# Replacements in an antibody Fv against a Coprothermobacter chemotaxis protein

The target was a chemotaxis protein from Coprothermobacter, or possibly one domain of it. Its site consisted mostly of strands, with hydrophobic side chains lying among charged ones.

Target sequence: MRYITYDLGERVYASELLSVKEIVLKEELRSIPGAQPWLLGVMALRGQLLPVIDLGFRLQGRPSQGDKVLVLDSERPVGFLVDDVRNIEDVGELKPLPLELPDNVKRFLVGSFFHGGDIVLVLDLKKVLTEQELSEVTAP

Starting Fv: VH: EVQLLESGGGLVQPGGSLRLSCAASGFNFSSKRMNWVRQAPGKGLEWVSSISTNGRRKYYADSLKGRFTISRDNSKNTLYLQMNSLRAEDTAVYYCARQKQYDFDIWGQGTLVTVSS VL: QSVLTQPPSASGTPGQRVTISCTGTSSDIGFGILFSWYQQLPGTAPKLLIYGNNIRPSGVPNRFSGSKSGTSASLAISGLRSEDFADYYCGTADLINSVIVFGGGTRLEIK

Predicted complex (target, then binder):
């Protein structure tokens, strides 16, 4: 299985490459009044509007510090702001999650693997928003 | 009017140093990734370096081997390239370019760097 | 740029259509490739001509068109004019590997 790897804070995460439509840069966002803190706003992308989620804030309550956005491959695309993107890794079977992870992070994770002496946590981007949240951020 | 204006080019001896500047105007500089691209006389375009919007991520072409440092001052709307240990192969016109996603949509007019004895 | 291959030259006569190719491979190009094209008139800076594979910026004539097939891109210029004499570069930003890639350039001559 191929994974895209990226940084959030001091940790390295990964998500399935096929769940990501593309990587884009965060440009000027238009804020949405009354939106949740993890919804940074909306940006224009090739004539379409893309909602941008602060993935660091969503996972740990701490803002992401980069300008790279993972665009979810779905009928209702959303972007996830991360600190940086590293590379693509081809990984066999995932290992279980470490026991010492906070519950608020674990709920989005599906497994782990080692790369270069570091543990990489595998995050399912489709789990980051509930169906209701996804409908609300992608509504016209 | 959106503009990028490079400066700091000139004639320098091998092993010398130069600092290039690029003054930006007419757009939100801090919201855009910025780049240096060079073109040796009679040759094609060669990407040199990129810097993220807040300056915390810097990327370089492998051929530079740590001799160049990109930086930005968002309070002055200015992009920089510090070039050290210059070699004859660094002789080129150096362009400042604004990145919009996958594209360089605004280019400066370039500044010529000549590395010669 | 060694990872995107362009023919070094192309030619046509006024009023003709010409196509310039830009060829890469999946091993040389990152995921989610979107191509751009740049026109460089003699003695000038490059100018963005096509982005997003096939989109023209404001002010670019519609006789310039772009397309993509797999890891390859094409620039087509119809109704050639003497002012189209320039170097043409394809390019892409690989945001995964954090590199920018240009083709070697194509000199278009009008005969």
């Amino acid at each position: 299985m191929r994974y895209i790897t990226y940084d959030l804070g001091e940790r390295v995460y990964a998500s399935e490459l096929l769940s990501v439509k593309e990587i884009v840069l965060k440009e000027e966002l238009r804020s949405i009044p009354g939106a949740q803190p993890w919804l940074l706003g909306v940006m224009a992308l090739r004539g379409q509007l893309l909602p941008v989620i602060d993935l660091g804030f969503r996972l740990q309550g701490r803002p992401s510090q980069g300008d790279k956005v993972l665009v979810l491959d779905s009928e209702r695309p959303v972007g996830f702001l991360v600190d940086d993107v590293r590379n693509i890794e081809d990984v066999g079977e995932l290992k279980p999650l470490p026991l010492e992870l906070p519950d608020n992070v674990k709920r989005f994770l599906v497994g782990s693997f080692f790369h270069g002496g570091d543990i990489v946590l595998v995050l399912d981007l489709k789990k980051v928003l509930t169906e209701q949240e996804l409908s609300e951020v992608t509504a016209p | 009017e959106v503009q990028l204006l490079e400066s700091g080019g000139g004639l320098v001896q091998p092993g010398g140093s130069l600092r290039l500047s690029c003054a930006a105007s007419g757009f939100n500089f801090s919201s855009k990734r910025m780049n240096w691209v060079r073109q040796a006389p009679g040759k094609g375009l060669e990407w040199v370096s990129s810097i993220s919007t807040n300056g915390r991520r810097k990327y370089y072409a492998d051929s530079l081997k740590g001799r160049f440092t990109i930086s930005r001052d968002n309070s002055k709307n200015t992009l920089y390239l510090q070039m050290n240990s210059l070699r004859a192969e660094d002789t080129a016109v150096y362009y400042c370019a604004r990145q919009k996603q996958y594209d360089f949509d605004i280019w400066g007019q370039g500044t010529l760097v000549t590395v010669s004895s | 740029q060694s990872v995107l291959t362009q023919p070094p030259s192309a030619s046509g006569t006024p009023g003709q259509r010409v196509t310039i190719s830009c060829t890469g491979t999946s091993s040389d190009i990152g995921f989610g490739i979107l191509f751009s094209w740049y026109q460089q008139l003699p003695g000038t800076a490059p100018k963005l001509l096509i982005y997003g594979n096939n989109i023209r910026p404001s002010g670019v004539p519609n006789r310039f068109s772009g397309s993509k097939s797999g890891t390859s891109a094409s620039l087509a210029i119809s109704g050639l004019r003497s002012e189209d004499f320039a170097d043409y570069y394809c390019g892409t930003a690989d945001l995964i590997n954090s590199v920018i890639v240009f083709g070697g350039g194509t000199r278009l001559e009008i005969k």

All structures and binding effects were computed rather than measured. Binder residues carry H: (heavy chain) or L: (light chain), target residues have no prefix, and numbering is sequential along each chain.

In the starting model, H:Gln101, H:Tyr102 and L:Leu95 lined the target strand around Ile23 and Leu25, while L:Ile96 lay against a patch including Val85 and Ile88. H:Arg33 and H:Arg57 formed salt bridges with Asp67 and Asp84, respectively.

## H:Arg33 to Lys, L:Leu95 to Ile

The binder bearing lysine in place of H:Arg33 and isoleucine in place of L:Leu95 was predicted to stick far worse than the starting design. Lysine kept the Asp67 bridge, but isoleucine, in CDR-L3, retained only Ile23, losing Val24, Leu25 and a backbone hydrogen bond to Lys68. The binder also shifted, and this mutant could not separate the two effects.

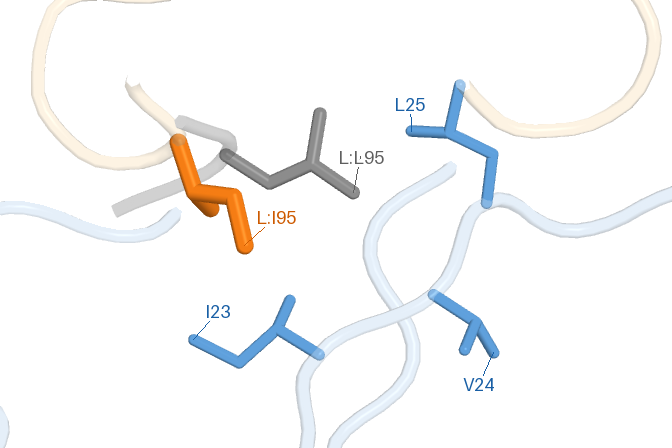
Isoleucine in place of L:Leu95 near Ile23, Val24 and Leu25, with the old side chain gray, the new one orange and target residues blue. These views use one predicted model apiece and draw its polar contacts as dashes; a bond that most other predictions lack is treated as absent in the text.

## H:Arg33 to Lys

With only lysine in place of H:Arg33, the modelled complex was far less tight than the running best's. This CDR-H1 arginine had rested on Leu25 while pairing with Asp67, and the mutant could not be placed reliably. Positive charge alone seemed insufficient, perhaps because lysine lacks arginine's flat, multiply hydrogen-bonding tip.

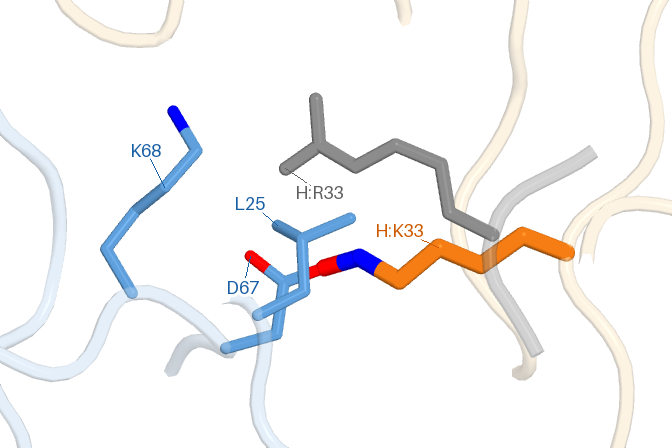
Lysine in place of H:Arg33, with Leu25, Asp67 and Lys68.

## H:Lys100 to Gln, H:Tyr102 to Trp

With glutamine in place of H:Lys100 and tryptophan in place of H:Tyr102, the binder was predicted to underperform the running best. In CDR-H3, glutamine gained a hydrogen bond to Glu27, while tryptophan kept the bond to Ile23's backbone and traded one with Glu22 for packing against Leu25. Hydrogen bonds to Gln65 and Asp84 disappeared elsewhere, possibly outweighing the gains.

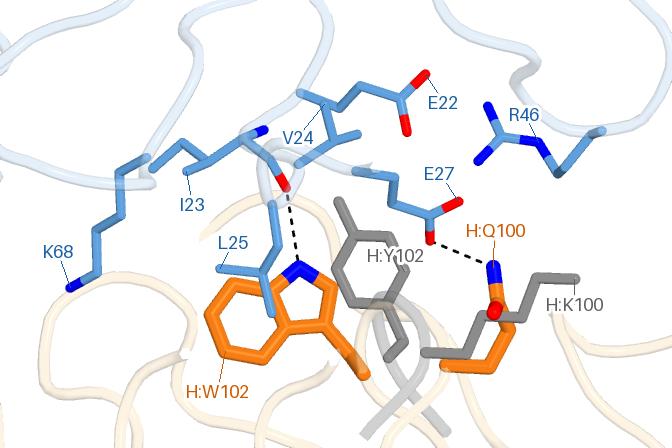
Glutamine in place of H:Lys100 and tryptophan in place of H:Tyr102, with Glu22, Ile23, Leu25 and Glu27.

## H:Arg33 to Glu

For glutamate in place of H:Arg33, expected binding was far weaker than the running best's. No dependable binding arrangement emerged. Reversing the charge probably turned attraction to Asp67 into repulsion.

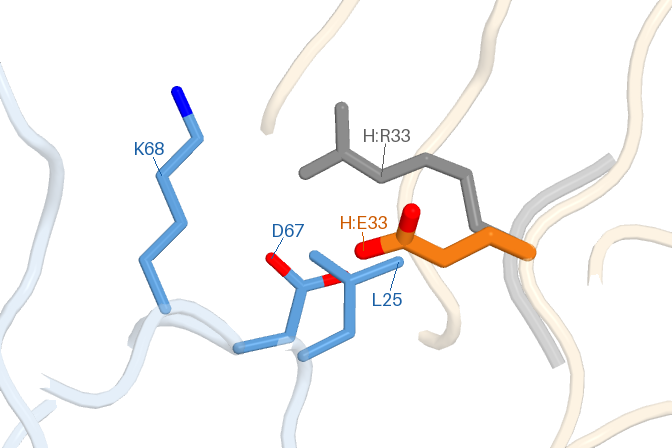
Glutamate in place of H:Arg33, overlaid on the earlier pose, with Leu25, Asp67 and Lys68.

## H:Asn28 to Leu

With leucine in place of H:Asn28, the running best was roughly matched in predicted binding. A hydrogen bond from CDR-H1 to Glu28 vanished with nothing lasting in exchange, suggesting that it contributed little. The replacement was not kept.

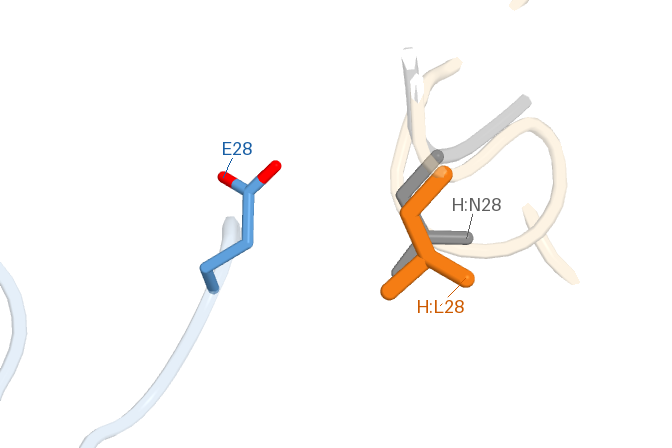
Leucine in place of H:Asn28, with Glu28.

## H:Arg56 to Tyr, H:Lys100 to Ser

With tyrosine in place of H:Arg56 and serine in place of H:Lys100, the modelled binder held the target more firmly and became the running best. The CDR-H2 tyrosine lay against Gln65, which arginine had only grazed, while serine, like lysine, hardly reached Glu27. The ring's broad surface may have helped, but neither replacement was tested alone.

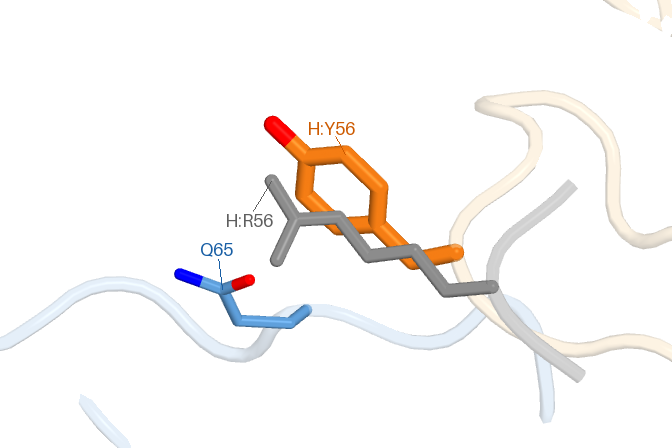
Tyrosine in place of H:Arg56, with Gln65.

## L:Phe31 to Ala

The binder bearing alanine in place of L:Phe31 was predicted to stick about as well as the running best, and was not kept. The ring's contacts with Leu17 and Lys21 through Ile23 disappeared. Its CDR-L1 neighbours may have compensated, as L:Asp28 reached Arg2 and Ile88, and L:Ile29 met Ile23.

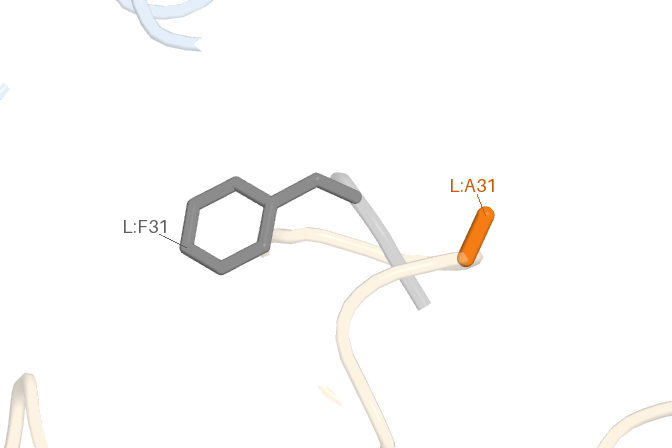
Alanine in place of L:Phe31, with the old binder overlaid on the new pose.

## H:Ser52 to His

With histidine in place of H:Ser52, the computed complex was less tight than the running best's. The larger CDR-H2 residue kept serine's contact with Asp67, touched Gly66 and hydrogen-bonded to Asp67's backbone. However, H:Thr53 and H:Arg57 lost hydrogen bonds to Asp67 and Asp83, respectively, suggesting that the ring disturbed its neighbours.

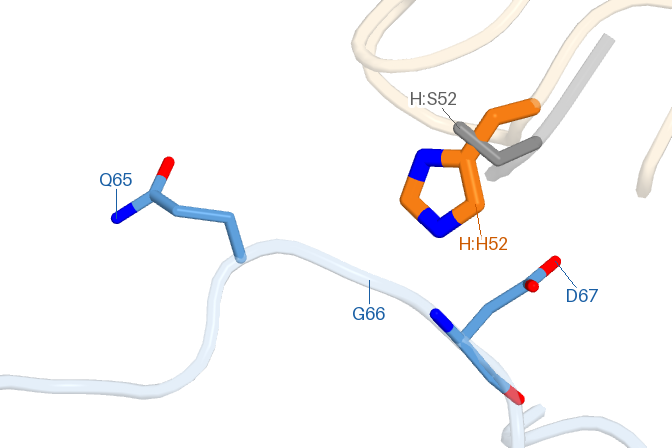
Histidine in place of H:Ser52, with Gln65, Gly66 and Asp67.

## H:Arg33 to Asn, H:Arg57 to His

With asparagine in place of H:Arg33 and histidine in place of H:Arg57, the binder was predicted to fall far short of the running best. Its position on the target was uncertain. These shorter, largely neutral side chains presumably gave up the bridges to Asp67 and Asp84, although losing H:Arg33 might alone have explained the drop.

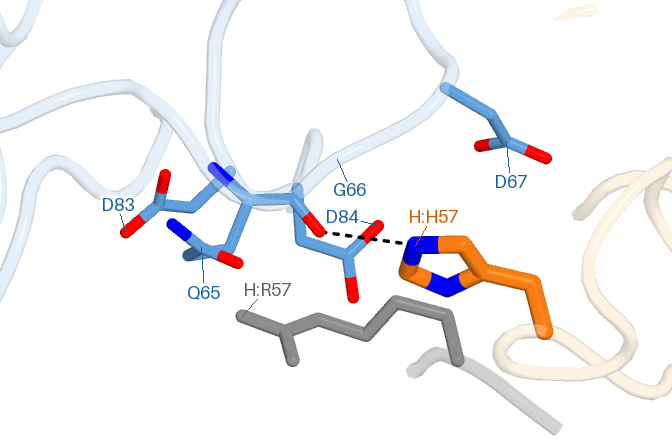
Histidine in place of H:Arg57, with Asp67, Asp83 and Asp84.

## L:Phe31 to Leu

For leucine in place of L:Phe31, expected binding was about on par with the running best's. Leucine lost Lys21 but still covered Leu17, Glu22 and Ile23. Like alanine, it suggested that the aromatic ring was dispensable, and it too was not kept.

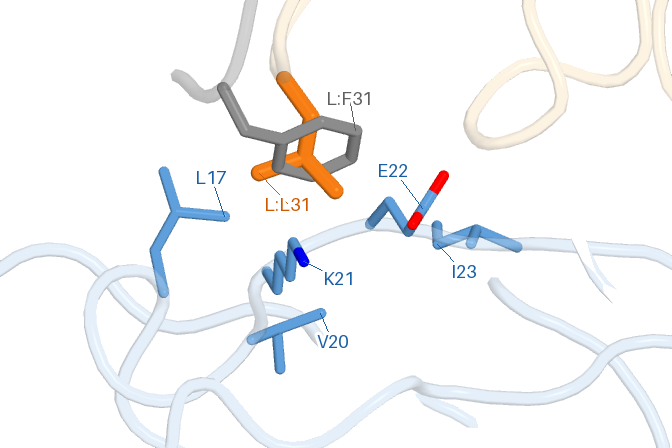
Leucine in place of L:Phe31, with Leu17, Lys21, Glu22 and Ile23.

## L:Leu95 to Ala

With alanine in place of L:Leu95, the running best was outperformed in predicted binding, and this mutant succeeded it. Alanine kept Ile23 and the backbone hydrogen bond to Lys68 but gave up Val24 and Leu25. Elsewhere, L:Ile55 gained Arg46 and some heavy-chain contacts disappeared. The contacts did not readily explain the gain, though a smaller residue may have eased crowding.

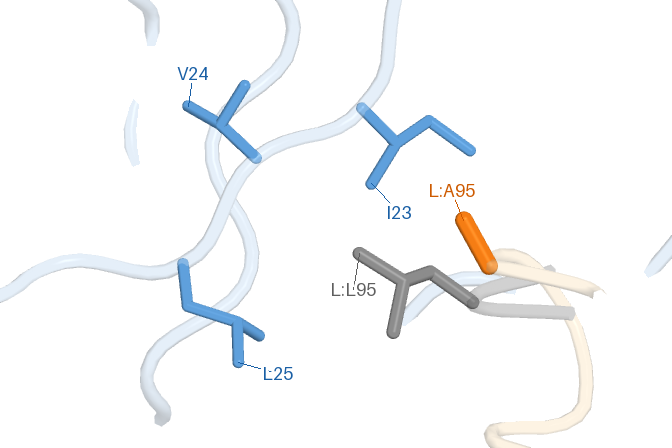
Alanine in place of L:Leu95, with Ile23, Val24 and Leu25.

## H:Gln99 to Phe, L:Ala95 to Asp

With phenylalanine in place of H:Gln99 and aspartate in place of L:Ala95, the modelled binder held the target far less firmly than the running best. It could not be positioned with confidence. Glutamine had only brushed Leu25 and Glu27, whereas alanine had rested on Ile23. A charge beside that hydrophobic residue, extra bulk in CDR-H3, or both could have been responsible.

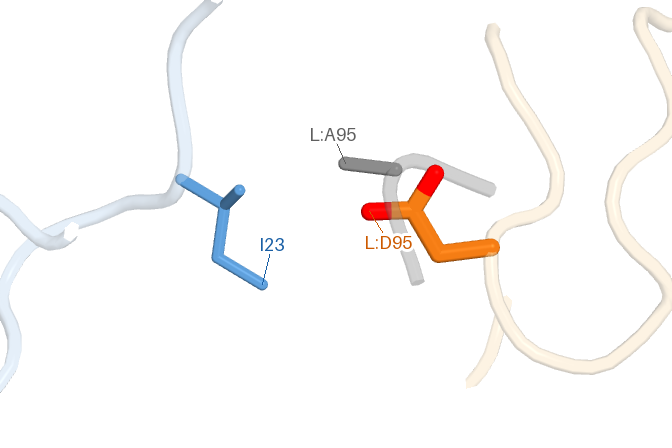
Aspartate in place of L:Ala95, overlaid on the earlier pose, with Ile23.

## H:Tyr102 to Trp, L:Phe31 to Val

The binder bearing tryptophan in place of H:Tyr102 and valine in place of L:Phe31 was predicted to stick better than the running best, and both replacements were carried forward. Tryptophan preserved the packing against Leu25 and added a hydrogen bond to Ile23's backbone, which tyrosine no longer made. Valine kept Leu17 and exchanged Ile23 for Val20. Tryptophan had earlier appeared in a weaker mutant, so any benefit from it may have depended on the surrounding replacements.

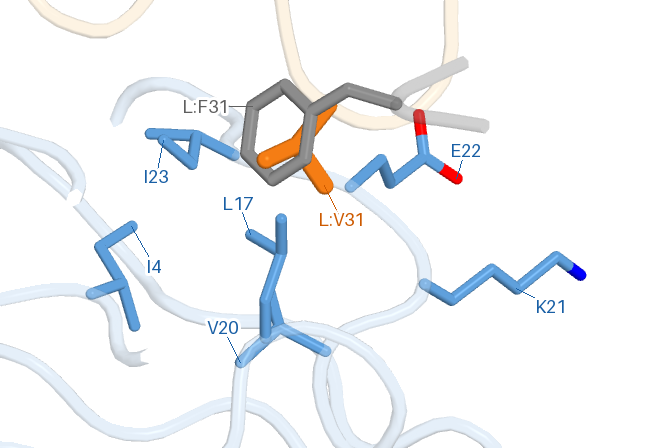
Valine in place of L:Phe31, with Leu17, Val20 and Ile23.

## L:Ala95 to Leu, L:Ile96 to Arg

With leucine in place of L:Ala95 and arginine in place of L:Ile96, the predicted complex was far less tight than the running best's. Both positions lost backbone hydrogen bonds to Lys68, and arginine merely skimmed Val85 through Asn87, where isoleucine had nestled against Val85 and Ile88. A charge probably suited this hydrophobic patch poorly, though restoring leucine may also have hurt.

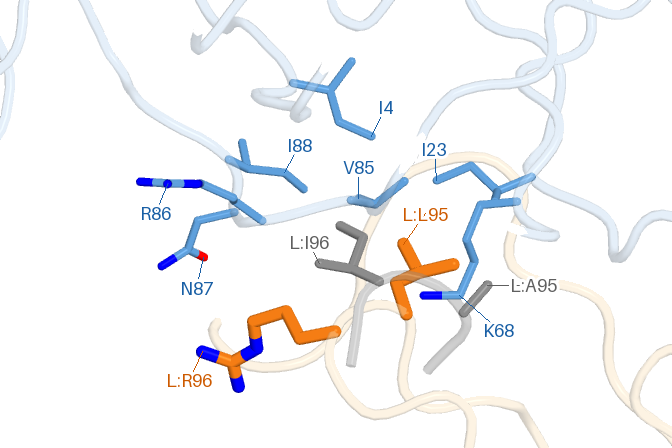
Leucine in place of L:Ala95 and arginine in place of L:Ile96, with Ile23, Lys68, Val85 and Ile88.

## H:Ser31 to Thr, L:Asp28 to Leu

With threonine in place of H:Ser31 and leucine in place of L:Asp28, the binder was predicted roughly to match the running best, and neither was kept. Threonine lost serine's hydrogen bond and packing with Glu28, again suggesting that this target residue mattered little. Neither L:Asp28 nor its replacement made lasting contact.

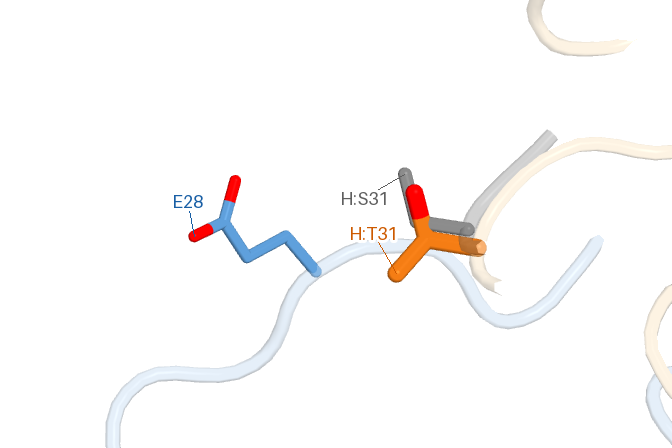
Threonine in place of H:Ser31, with Glu28.

## L:Ser98 to Arg

For arginine in place of L:Ser98, expected binding was far weaker than the running best's. Arginine gained a salt bridge to Asp84 and a hydrogen bond to Val85's backbone, but put positive charge beside Lys68, serine's former hydrogen-bond partner. L:Ile96 also exchanged Lys68 and Val85 for Ile4 and Asn87. Repulsion and a disturbed CDR-L3 probably outweighed the new bonds.

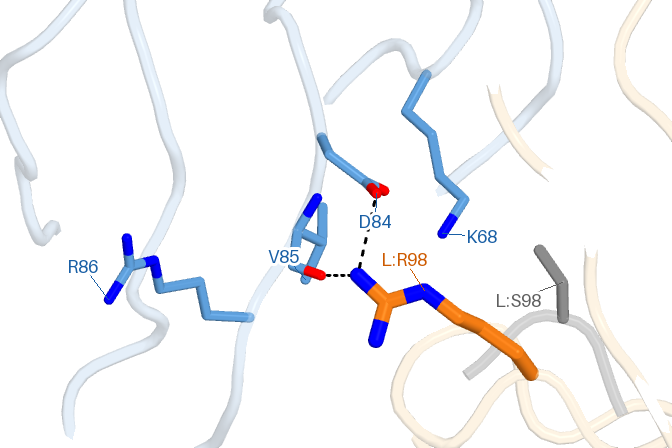
Arginine in place of L:Ser98, with Lys68, Asp84 and Val85.

## The overall best design

The best design carried H:Tyr56, H:Ser100, H:Trp102, L:Val31 and L:Ala95. It was predicted to bind far better than the start, with a confidently modelled interface.

Final Fv: VH: EVQLLESGGGLVQPGGSLRLSCAASGFNFSSKRMNWVRQAPGKGLEWVSSISTNGYRKYYADSLKGRFTISRDNSKNTLYLQMNSLRAEDTAVYYCARQSQWDFDIWGQGTLVTVSS VL: QSVLTQPPSASGTPGQRVTISCTGTSSDIGVGILFSWYQQLPGTAPKLLIYGNNIRPSGVPNRFSGSKSGTSASLAISGLRSEDFADYYCGTADAINSVIVFGGGTRLEIK

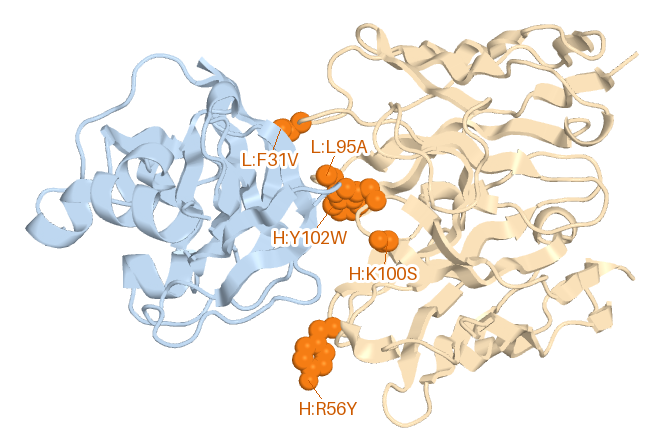
The whole final complex, with the target pale blue, the binder pale orange and side chains that differ from the start as orange spheres.

## What the target wanted from a binder

In the heavy chain, the predictions favored H:Arg33 against Leu25 and Asp67, where even lysine could not substitute. H:Arg57 paired with Asp84, while H:Gln101 and the aromatic H:Trp102 combined packing with hydrogen bonds to the backbone of the Ile23–Leu25 strand, although their individual contributions were not isolated.

In the light chain, they favored a small L:Ala95 against Ile23, a hydrophobic L:Ile96 against Val85 and Ile88, and a small, polar L:Ser98, all hydrogen-bonded to Lys68. The position of L:Val31 tolerated nonpolar residues of several sizes, and individual bonds to Glu28 appeared dispensable.

The predictions argued against replacing H:Arg33, adding bulk at H:Ser52 or putting positive charge beside Lys68. Paired replacements also cautioned against charges at L:Ala95 and L:Ile96. Overall, they favored side chains that preserved the bonding around Asp67 and Lys68 over larger ones that simply reached more of the target.